# Side-chain edits in a minibinder against EntI

The target is bacterial EntI: MEQFQGSAKMKKNAKQIVHELYNDISISKDPKYSDILEVLQKVYLKLEKQKYELDPSPLINRLVNYLYFTAYTNKIRFTEYQEELIRNLSEIGRTAGINGLYRADYGDKSQF

The starting minibinder: NLLKNRPGYFMMDEMFPAFFANYQMSIKFTKIDLKEAKKAAKKGGKKAKKEVKRLEKKLKRSLKLEEKFKEYQRELQ

Predicted structure:
């Protein structure tokens, strides 16, 4: 069966990846992640809407930009597993087009 | 891998150059949008005047934070 012959064929959708990232980050209960967890929860709920079920890439691109922004500006570290999840989200978000890539509101929770 | 043997290795640092390039491009687009909003605001559009104010705040913040990313870039050296 094709799903047992390569890791790429088992790719999770954006909603699943956001859920896993939220759960894994929340294990530490460290308050430095509280803004990130809030954003992840908001994105998860938006992914249930029909608009984002059809094309999650603009929303996911904004999420990834927020995560990188926050990590670089606040010196927040992610585990190797969490970084893999973020990279997978980046793949989903890279198709967002020029407006999604270049007109994002980096670092602003209110965009979610 | 040699990168993983370094103290303080953070895998997202490999992504920083691409992230920063995209961030700098977003500043460029904010400047373009601001110029267009200022043109529209001169014609008396109330929504255009609100958009000028929004974009000016966004640009000011973006330039301040760009300096933080330049510091991050120097720290990667």
């Amino acid at each position: 069966m094709e799903q047992f012959q390569g890791s790429a064929k088992m790719k999770k959708n954006a909603k699943q990846i956001v859920h896993e990232l939220y759960n894994d980050i929340s294990i530490s209960k460290d308050p430095k992640y509280s803004d990130i967890l809030e954003v992840l929860q908001k994105v998860y709920l938006k992914l249930e809407k029909q608009k984002y079920e059809l094309d999650p890439s603009p929303l996911i691109n904004r999420l990834v930009n927020y995560l990188y922004f926050t990590a670089y500006t606040n010196k927040i570290r992610f585990t190797e597993y969490q970084e893999e999840l973020i990279r997978n989200l980046s793949e989903i978000g890279r198709t967002a087009g020029i407006n999604g890539l270049y007109r994002a509101d980096y670092g602003d929770k209110s965009q979610f | 891998n040699l990168l993983k043997n370094r103290p303080g290795y953070f895998m997202m640092d490999e992504m920083f150059p691409a992230f920063f390039a995209n961030y700098q491009m977003s500043i460029k687009f904010t400047k373009i949008d601001l110029k267009e909003a200022k043109k529209a605001a001169k014609k008396g559009g109330k929504k255009a005047k609100k958009e000028v104010k929004r974009l000016e705040k966004k640009l000011k913040r973006s330039l301040k934070l760009e300096e933080k990313f330049k510091e991050y870039q120097r720290e990667l050296q």

All structures and outcomes below are a structural model's predictions, plausible but never checked by measurement.

## p.Met12Gly + p.Met25Glu + p.Asp33Trp

By the model's reckoning, this triple mutant is a weaker binder than the starting design, which stays in place. In the original, binder Met12 rests against target Tyr68, Phe78 and Glu83, binder Met25 meets target Tyr102, and binder Asp33 forms a salt bridge with target Arg103.

The mutant cannot be placed reliably on the target. Glycine removes a hydrophobic side chain and tends to loosen a helix, making it a reasonable suspect, though all three edits could contribute.

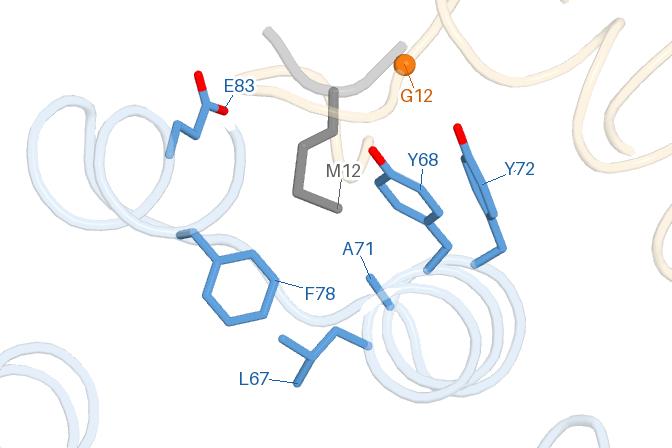
Binder p.Met12Gly near target Tyr68, Tyr72, Phe78 and Glu83, with the old side chain gray, the new one orange and target residues blue. Dashes in these pictures mark polar contacts in a single prediction; only those that persist from model to model count as bonds in the text.

## p.Arg54Ile + p.Phe69Leu

Bearing p.Arg54Ile + p.Phe69Leu, the binder is predicted to hold the target more strongly, and it becomes the best design so far. Both edits lie in its second helix, where position 54 has no lasting target contact with either side chain.

Binder Leu69 keeps the phenylalanine's contacts with target Tyr72 and Thr73 but gives up target Phe69. Meanwhile, binder Met12 trades packing against target Glu83 for Ala71. The smaller leucine may let the helices settle better, but its effect cannot be separated from that of Ile54.

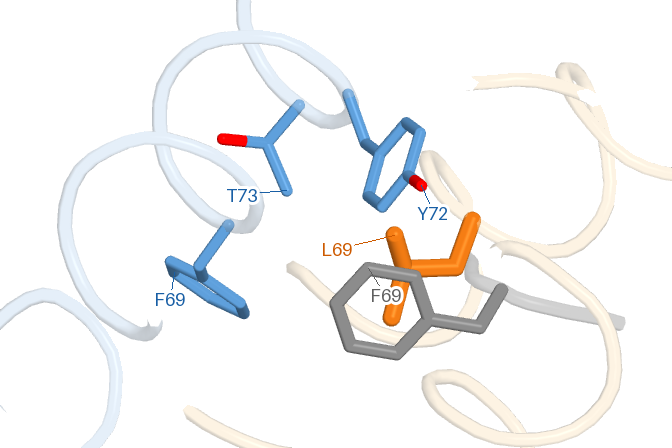
Binder p.Phe69Leu beside target Phe69, Tyr72 and Thr73.

## p.Phe19Ile + p.Asn22Phe + p.Tyr72Val

This mutant shows far poorer predicted binding than the best design so far, with no dependable docking geometry. Before the edits, Phe19 in the binder's first helix lies among target Asn65, Tyr68, Phe69, Tyr72 and Tyr106. Binder Asn22 grazes target Leu101 and Tyr106, and binder Tyr72 leans on the target's own Tyr72.

Isoleucine probably cannot fill that aromatic cluster as a flat ring does, although the other edits may add to the damage.

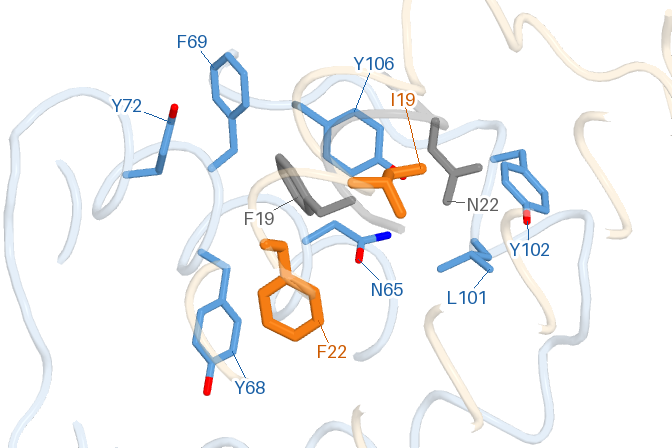
Binder p.Phe19Ile + p.Asn22Phe among target Tyr68, Phe69, Tyr72, Leu101 and Tyr106.

## p.Met15Asp + p.Lys68Ile

Under p.Met15Asp + p.Lys68Ile, the interface is expected to become much weaker. Binder Met15, in the first helix, normally covers target Tyr68, while binder Lys68, in the second, lies against target Thr73.

The model finds no convincing complex for the mutant. A plausible cause is the short, charged aspartate, which is costly to shield from water against an aromatic ring.

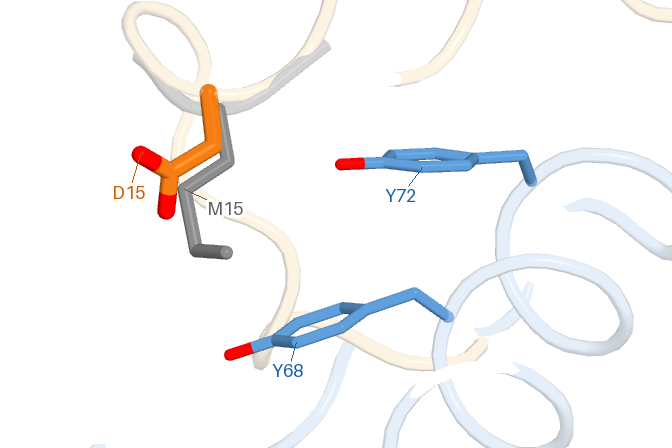
Binder p.Met15Asp, overlaid on the earlier design's pose, near target Tyr68 and Tyr72.

## p.Leu65Phe + p.Glu75Gln

The model rates p.Leu65Phe + p.Glu75Gln a weaker binder than the best design so far. In the unedited second helix, binder Leu65 contacts target Phe69, and binder Glu75 only just reaches target Lys75.

A rigid ring at position 65 might crowd its neighbor, and glutamine removes a charge attraction. Both ideas are tentative because the mutant's placement is uncertain.

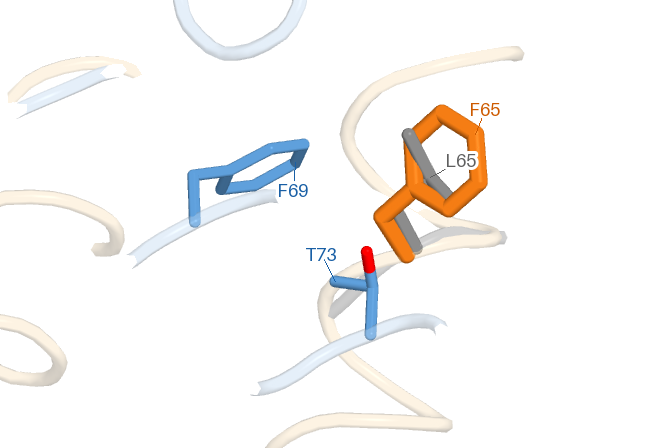
Binder p.Leu65Phe, superimposed on the earlier pose, beside target Phe69 and Thr73.

## p.Asp13Ser + p.Leu65Gly

With p.Asp13Ser + p.Leu65Gly, the binder is computed to bind far less strongly, and no trustworthy arrangement emerges. Serine cannot keep the salt bridge from binder Asp13 to target Arg77, and glycine leaves binder position 65 without a side chain to offer target Phe69. Glycine may also destabilize the second helix.

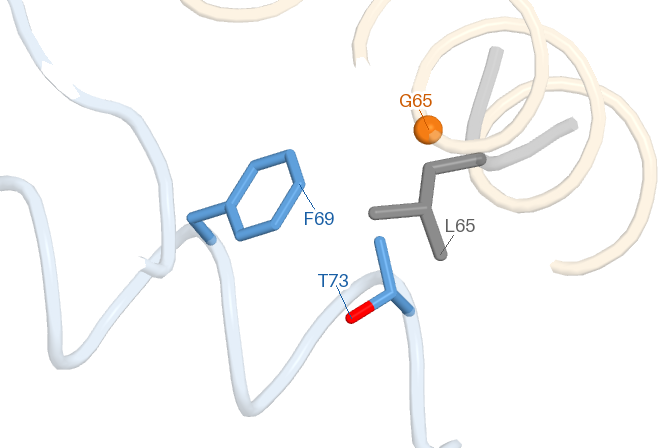
Binder p.Leu65Gly, laid onto the earlier pose, with target Phe69 and Thr73.

## p.Asn22Asp + p.Lys68Leu

The p.Asn22Asp + p.Lys68Leu mutant shows poorer binding in the model. Binder Asn22 had been skimming target Leu101 and Tyr106, with binder Lys68 against target Thr73; the new contacts cannot be read reliably.

A negative charge beside those largely nonpolar residues could be unfavorable, as could a branched leucine in place of the long, flexible lysine.

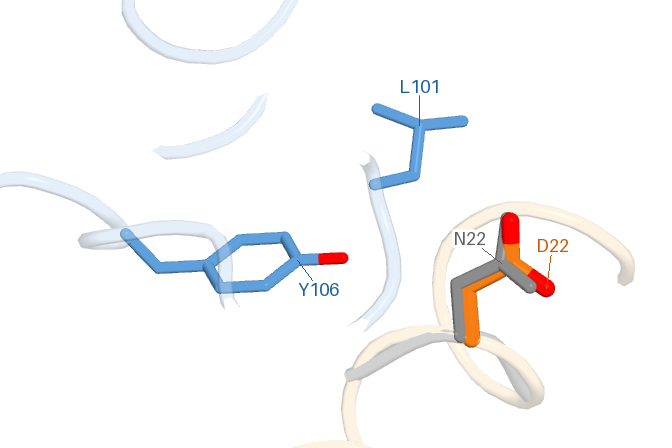
Binder p.Asn22Asp, overlaid on the earlier pose, near target Leu101 and Tyr106.

## p.Asn1Gln + p.Tyr23Trp

Under p.Asn1Gln + p.Tyr23Trp, the modelled interface probably becomes weaker, so neither edit is kept. The binder's first residue loses a faint contact with target Arg87. In the first helix, Trp23 meets target Phe69 and Tyr106 just as tyrosine did.

However, binder Phe19 loses target Tyr106, which suggests that the larger ring displaces its neighbor. New hydrogen bonds from binder Ser26 and Lys58 to the backbone of target Tyr102 and Arg103, respectively, do not seem to compensate.

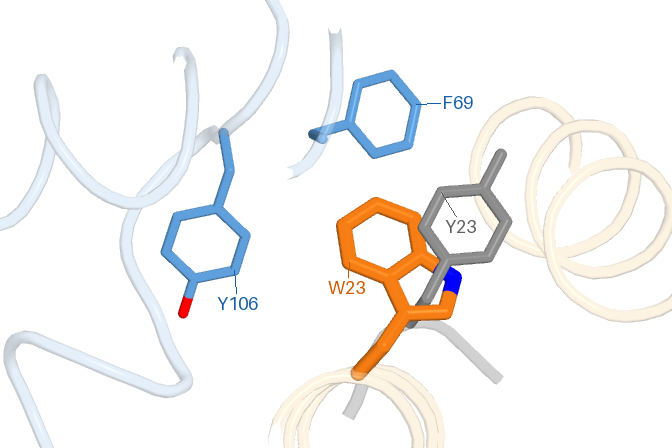
Binder p.Tyr23Trp against target Phe69 and Tyr106.

## p.Met12Ser + p.Lys68Ser + p.Tyr72Phe

By the model's estimate, this mutant is a much weaker binder than the best design so far. In that design, binder Met12 nestles among target Tyr68, Ala71, Tyr72 and Phe78, with backbone hydrogen bonds to target Tyr72 and Glu83.

Small, polar serine would probably leave that pocket unfilled. The mutant has no well-defined bound position, though, and its other edits alter the side chains facing target Thr73 and Tyr72.

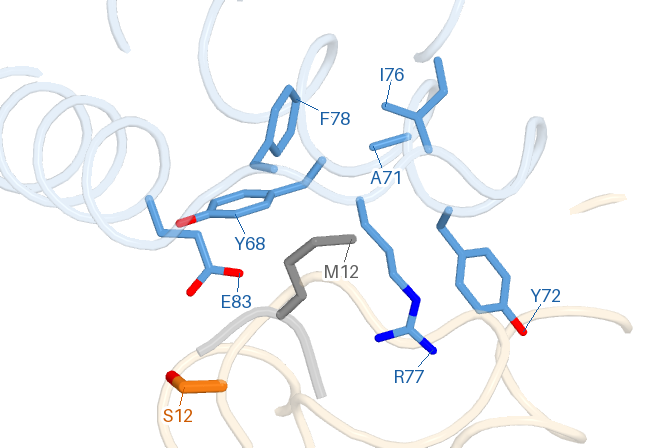
Binder p.Met12Ser among target Tyr68, Ala71, Tyr72, Phe78 and Glu83.

## p.Met11Tyr + p.Asp33Met

Carrying p.Met11Tyr + p.Asp33Met, the binder has about the same predicted affinity, and the edits are not carried forward. Binder Tyr11, early in the first helix, keeps methionine's contacts with target Tyr68, Glu83 and Arg87 and adds a backbone hydrogen bond to Glu83.

Binder position 33 loses its salt bridge to target Arg103, while binder Leu69 picks up target Phe69. Either the gains and losses cancel, or none matters much.

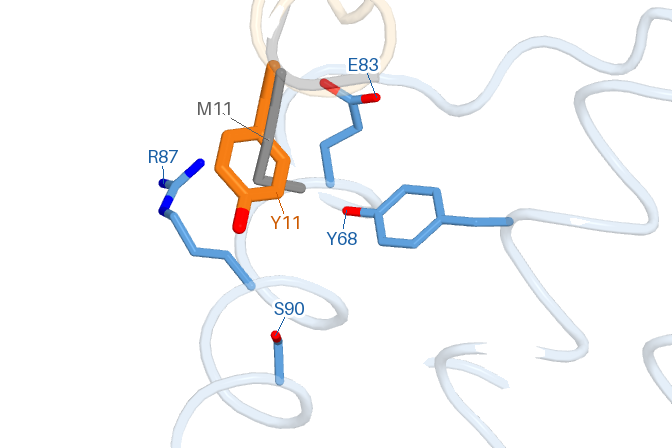
Binder p.Met11Tyr near target Tyr68, Glu83, Arg87 and Ser90.

## p.Asn1Ile + p.Tyr72Ala

The p.Asn1Ile + p.Tyr72Ala mutant shows essentially unchanged predicted binding, so the best design so far stands. Binder Ile1 has no stable target contact, and binder Ala72 still touches target Tyr72. Elsewhere, binder Arg61 gains a salt bridge to target Asp108, and binder Met11 stops packing against target Glu83.

The ring at binder position 72 appears dispensable, unless the new salt bridge masks its loss.

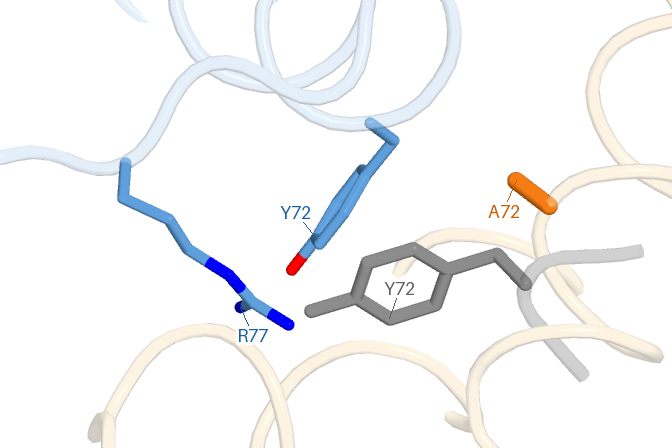
Binder p.Tyr72Ala beside target Tyr72 and Arg77.

## p.Met12Ala + p.Lys68Leu

With p.Met12Ala + p.Lys68Leu, the interface is predicted to become far weaker, and the model cannot settle on a complex. Alanine suits a helix but lacks methionine's reach toward target Tyr68, Tyr72 and Phe78.

The same p.Lys68Leu edit, opposite target Thr73, appeared earlier in a milder loss. That points toward position 12 as a source of the extra damage, although neither edit is tested alone.

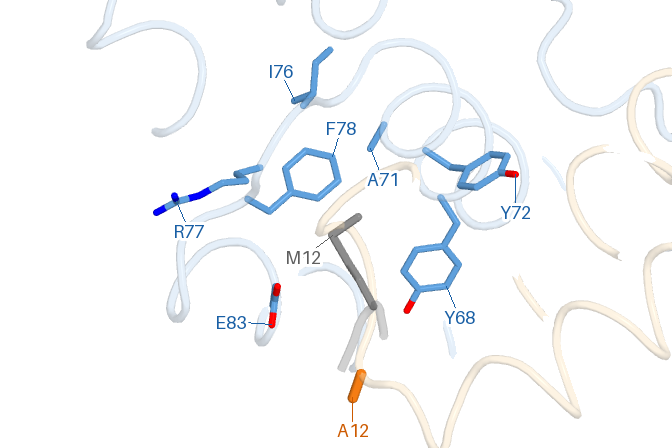
Binder p.Met12Ala among target Tyr68, Ala71, Tyr72 and Phe78.

## p.Lys58His + p.Leu69Arg + p.Tyr72Trp

The model judges this mutant a far weaker binder than the best design so far and gives it no reliable placement. Beforehand, binder Lys58 pairs with target Asp105, binder Leu69 sits against target Tyr72 and Thr73, and binder Tyr72 also meets target Tyr72.

Arginine brings charge and length to a spot that leucine fits, while tryptophan adds bulk one turn away, so crowding is plausible. Mostly neutral histidine would also weaken the salt bridge.

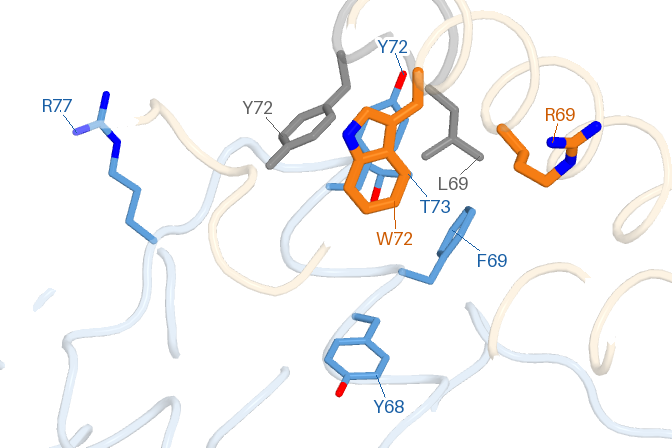
Binder p.Leu69Arg + p.Tyr72Trp near target Phe69, Tyr72, Thr73 and Arg77.

## p.Phe10Thr + p.Met11Phe + p.Leu65Asp

Bearing these three edits, the binder is predicted to bind far more strongly, and it becomes the best design so far. Binder Phe11 retains target Tyr68, Glu83 and Arg87, reaches Ile86 as well, and makes a backbone hydrogen bond to Glu83. In the preceding loop, binder Thr10 brushes target Arg77, as phenylalanine did, and now Glu83 too. Binder Phe16 gains a backbone hydrogen bond to target Tyr72, while binder Met12 loses target Ala71.

Fuller hydrophobic packing by Phe11 is an attractive explanation, but the edits share the credit. Binder Asp65 still lies against target Phe69, and that contact does not explain why a charge is acceptable there.

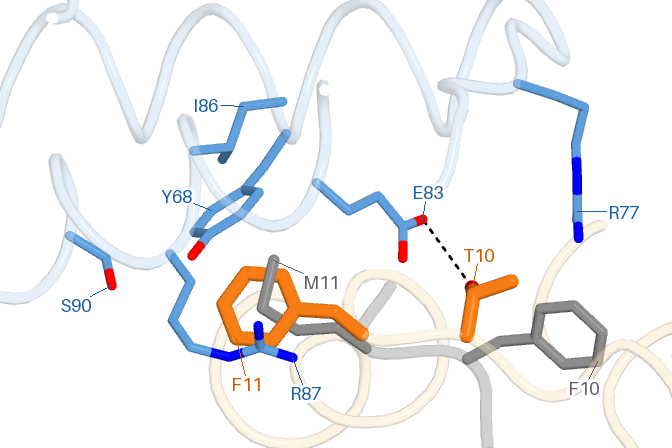
Binder p.Phe10Thr + p.Met11Phe with target Tyr68, Arg77, Glu83, Ile86 and Arg87.

## p.Phe11Met + p.Glu75Asp

The p.Phe11Met + p.Glu75Asp mutant shows poorer computed binding than the new best design. Binder Met11 touches the same target residues as phenylalanine, and binder Asp75 preserves the salt bridge to target Lys75, so the edited residues' contacts do not explain the drop.

Elsewhere, binder Met12 regains target Ala71, but binder Ser26 leaves target Tyr102 and binder Glu71 loses its pairing with target Lys75. A rigid ring may simply fill the site better than flexible methionine.

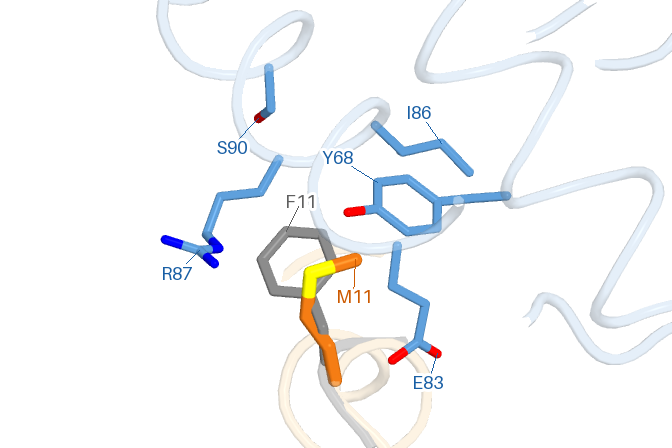
Binder p.Phe11Met beside target Tyr68, Glu83, Ile86 and Arg87.

## p.Phe11Tyr + p.Lys58Met

Under p.Phe11Tyr + p.Lys58Met, the interface is expected to weaken. Binder Tyr11 holds on to target Glu83 and Arg87 but loses Tyr68 and Ile86, perhaps because the ring shifts to accommodate its hydroxyl.

Binder Met58 lies more firmly against target Arg103 and Asp105 than lysine did. The binder's first helix also exchanges contacts, gaining target Asn65 and Ala104 while its Asn22 and Met25 lose target Leu101 and Tyr102, so either edit could be responsible.

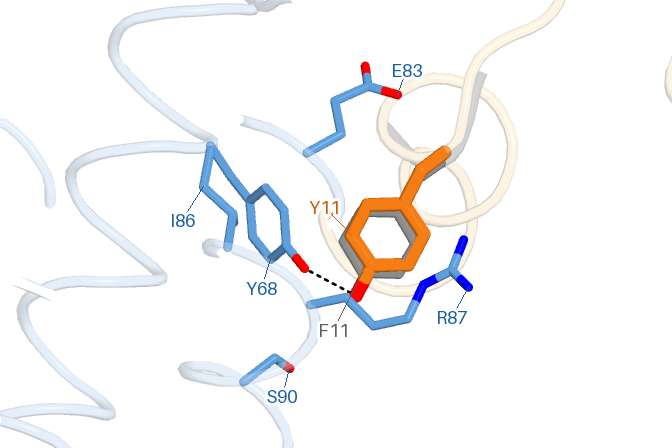
Binder p.Phe11Tyr beside target Tyr68, Glu83, Ile86 and Arg87.

## p.Ser26Ala + p.Lys58His + p.Lys68Arg

As modelled, this mutant is a weaker binder than the best design so far. Locally it gains contacts: binder Ala26 adds target Ala104 to Tyr102, and binder Arg68 hydrogen-bonds to target Asn74 and the backbone of Thr73. Binder His58 remains marginal, while binder Glu51 forms a salt bridge with target Arg103.

However, binder Phe11 loses its packing against target Tyr68, Glu83 and Ile86. The likely lesson is that added contacts elsewhere do not repay unseating that ring.

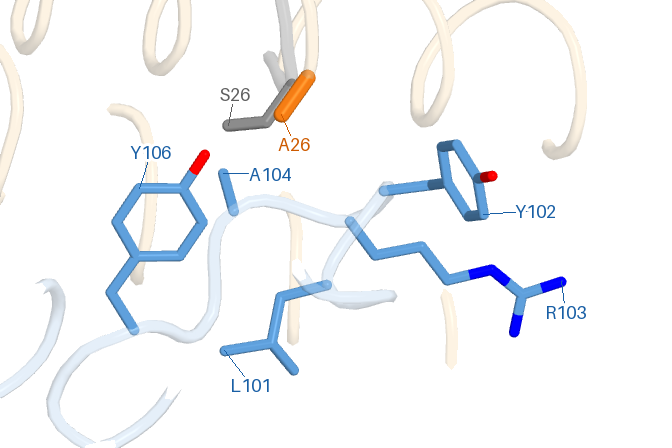
Binder p.Ser26Ala near target Tyr102, Arg103, Ala104 and Tyr106.

## p.Tyr23Phe + p.Phe29Glu

With p.Tyr23Phe + p.Phe29Glu in its first helix, the binder is predicted to bind more strongly, making this the best design so far. Binder Phe23 keeps target Phe69 and Tyr106. Binder Glu29 only grazes target Arg103, where phenylalanine had covered both Tyr102 and Arg103, and binder Met25 and Ser26 also let go of target Tyr102.

These losses do not explain an improvement. Removing the hydroxyl may suit the aromatic patch, and glutamate may benefit from the nearby positive charge.

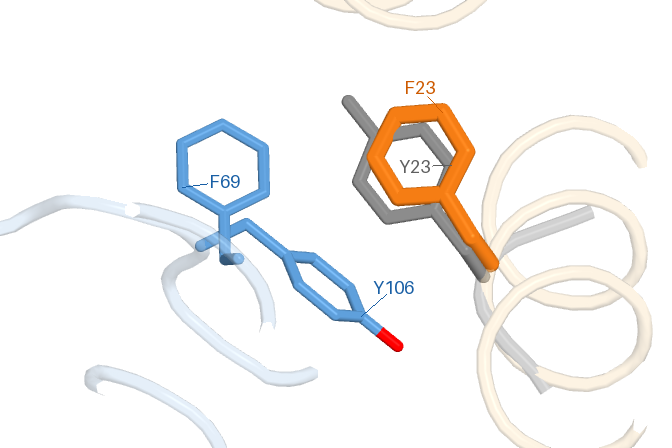
Binder p.Tyr23Phe against target Phe69 and Tyr106.

## p.Thr10Glu + p.Arg61Phe

The p.Thr10Glu + p.Arg61Phe mutant shows much poorer predicted binding and is not kept. Binder Thr10 had rested against target Glu83. Its replacement gains a salt bridge to target Arg77 but puts a negative charge close to Glu83, and binder Met12 loses its packing on that same residue.

Repulsion may outweigh both this salt bridge and a new one from binder Glu29 to target Arg103. Binder position 61 has no persistent target contact in either form, though an indirect effect is possible.

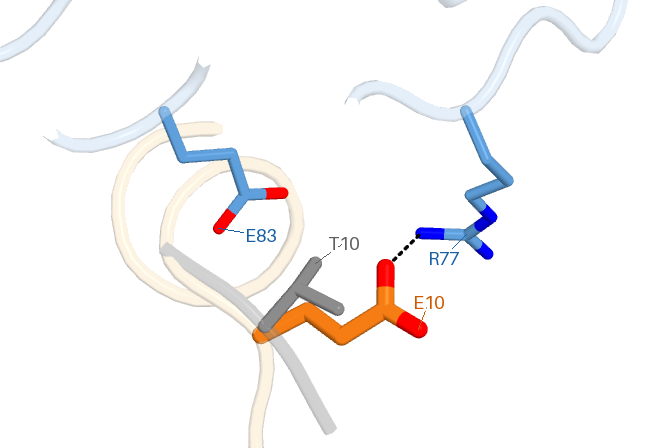
Binder p.Thr10Glu near target Arg77 and Glu83.

## The final design and what EntI wants from a binder

The best design overall carries p.Phe10Thr + p.Met11Phe + p.Tyr23Phe + p.Phe29Glu + p.Arg54Ile + p.Leu65Asp + p.Phe69Leu. It is predicted to bind far better than the start, with a confidently modelled interface.

Its sequence: NLLKNRPGYTFMDEMFPAFFANFQMSIKETKIDLKEAKKAAKKGGKKAKKEVKILEKKLKRSLKDEEKLKEYQRELQ

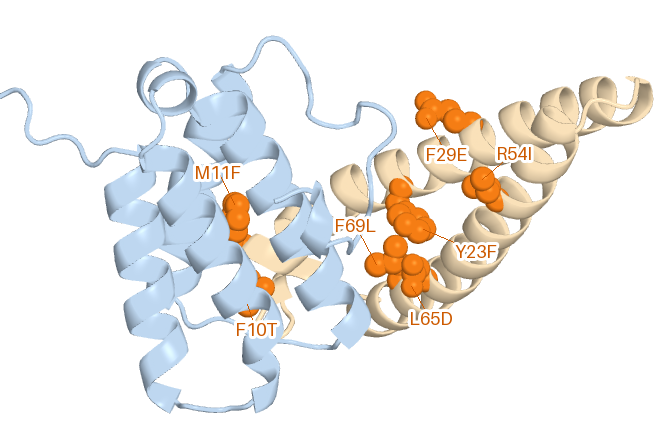
The final complex, with the target pale blue, the binder pale orange and side chains that differ from the start as orange spheres.

The predictions favor a hydrophobic stripe on the binder's first helix, laid across target Tyr68, Phe69, Tyr72, Phe78 and Tyr106. Since every mutant combines edits, the preferences at single positions are inferences. Binder position 11 does best with phenylalanine reaching target Tyr68 and Ile86. Binder positions 12 and 15 favor long, nonpolar methionines, and Phe16, Phe19 and Phe23 complete the stripe.

On the binder's second helix, the favored design has leucine at 69 and lysine at 68 beside target Thr73, with glutamate at 75 facing target Lys75. Binder position 72 can be small, and 65 accepts a medium-sized leucine or aspartate.

The predictions argue against shrinking binder Met12, putting aspartate at 15, removing the ring at 19, placing glycine or phenylalanine at 65, or bringing an acidic side chain close to target Glu83. Above all, they favor keeping the hydrophobic stripe seated over collecting extra salt bridges and hydrogen bonds around it.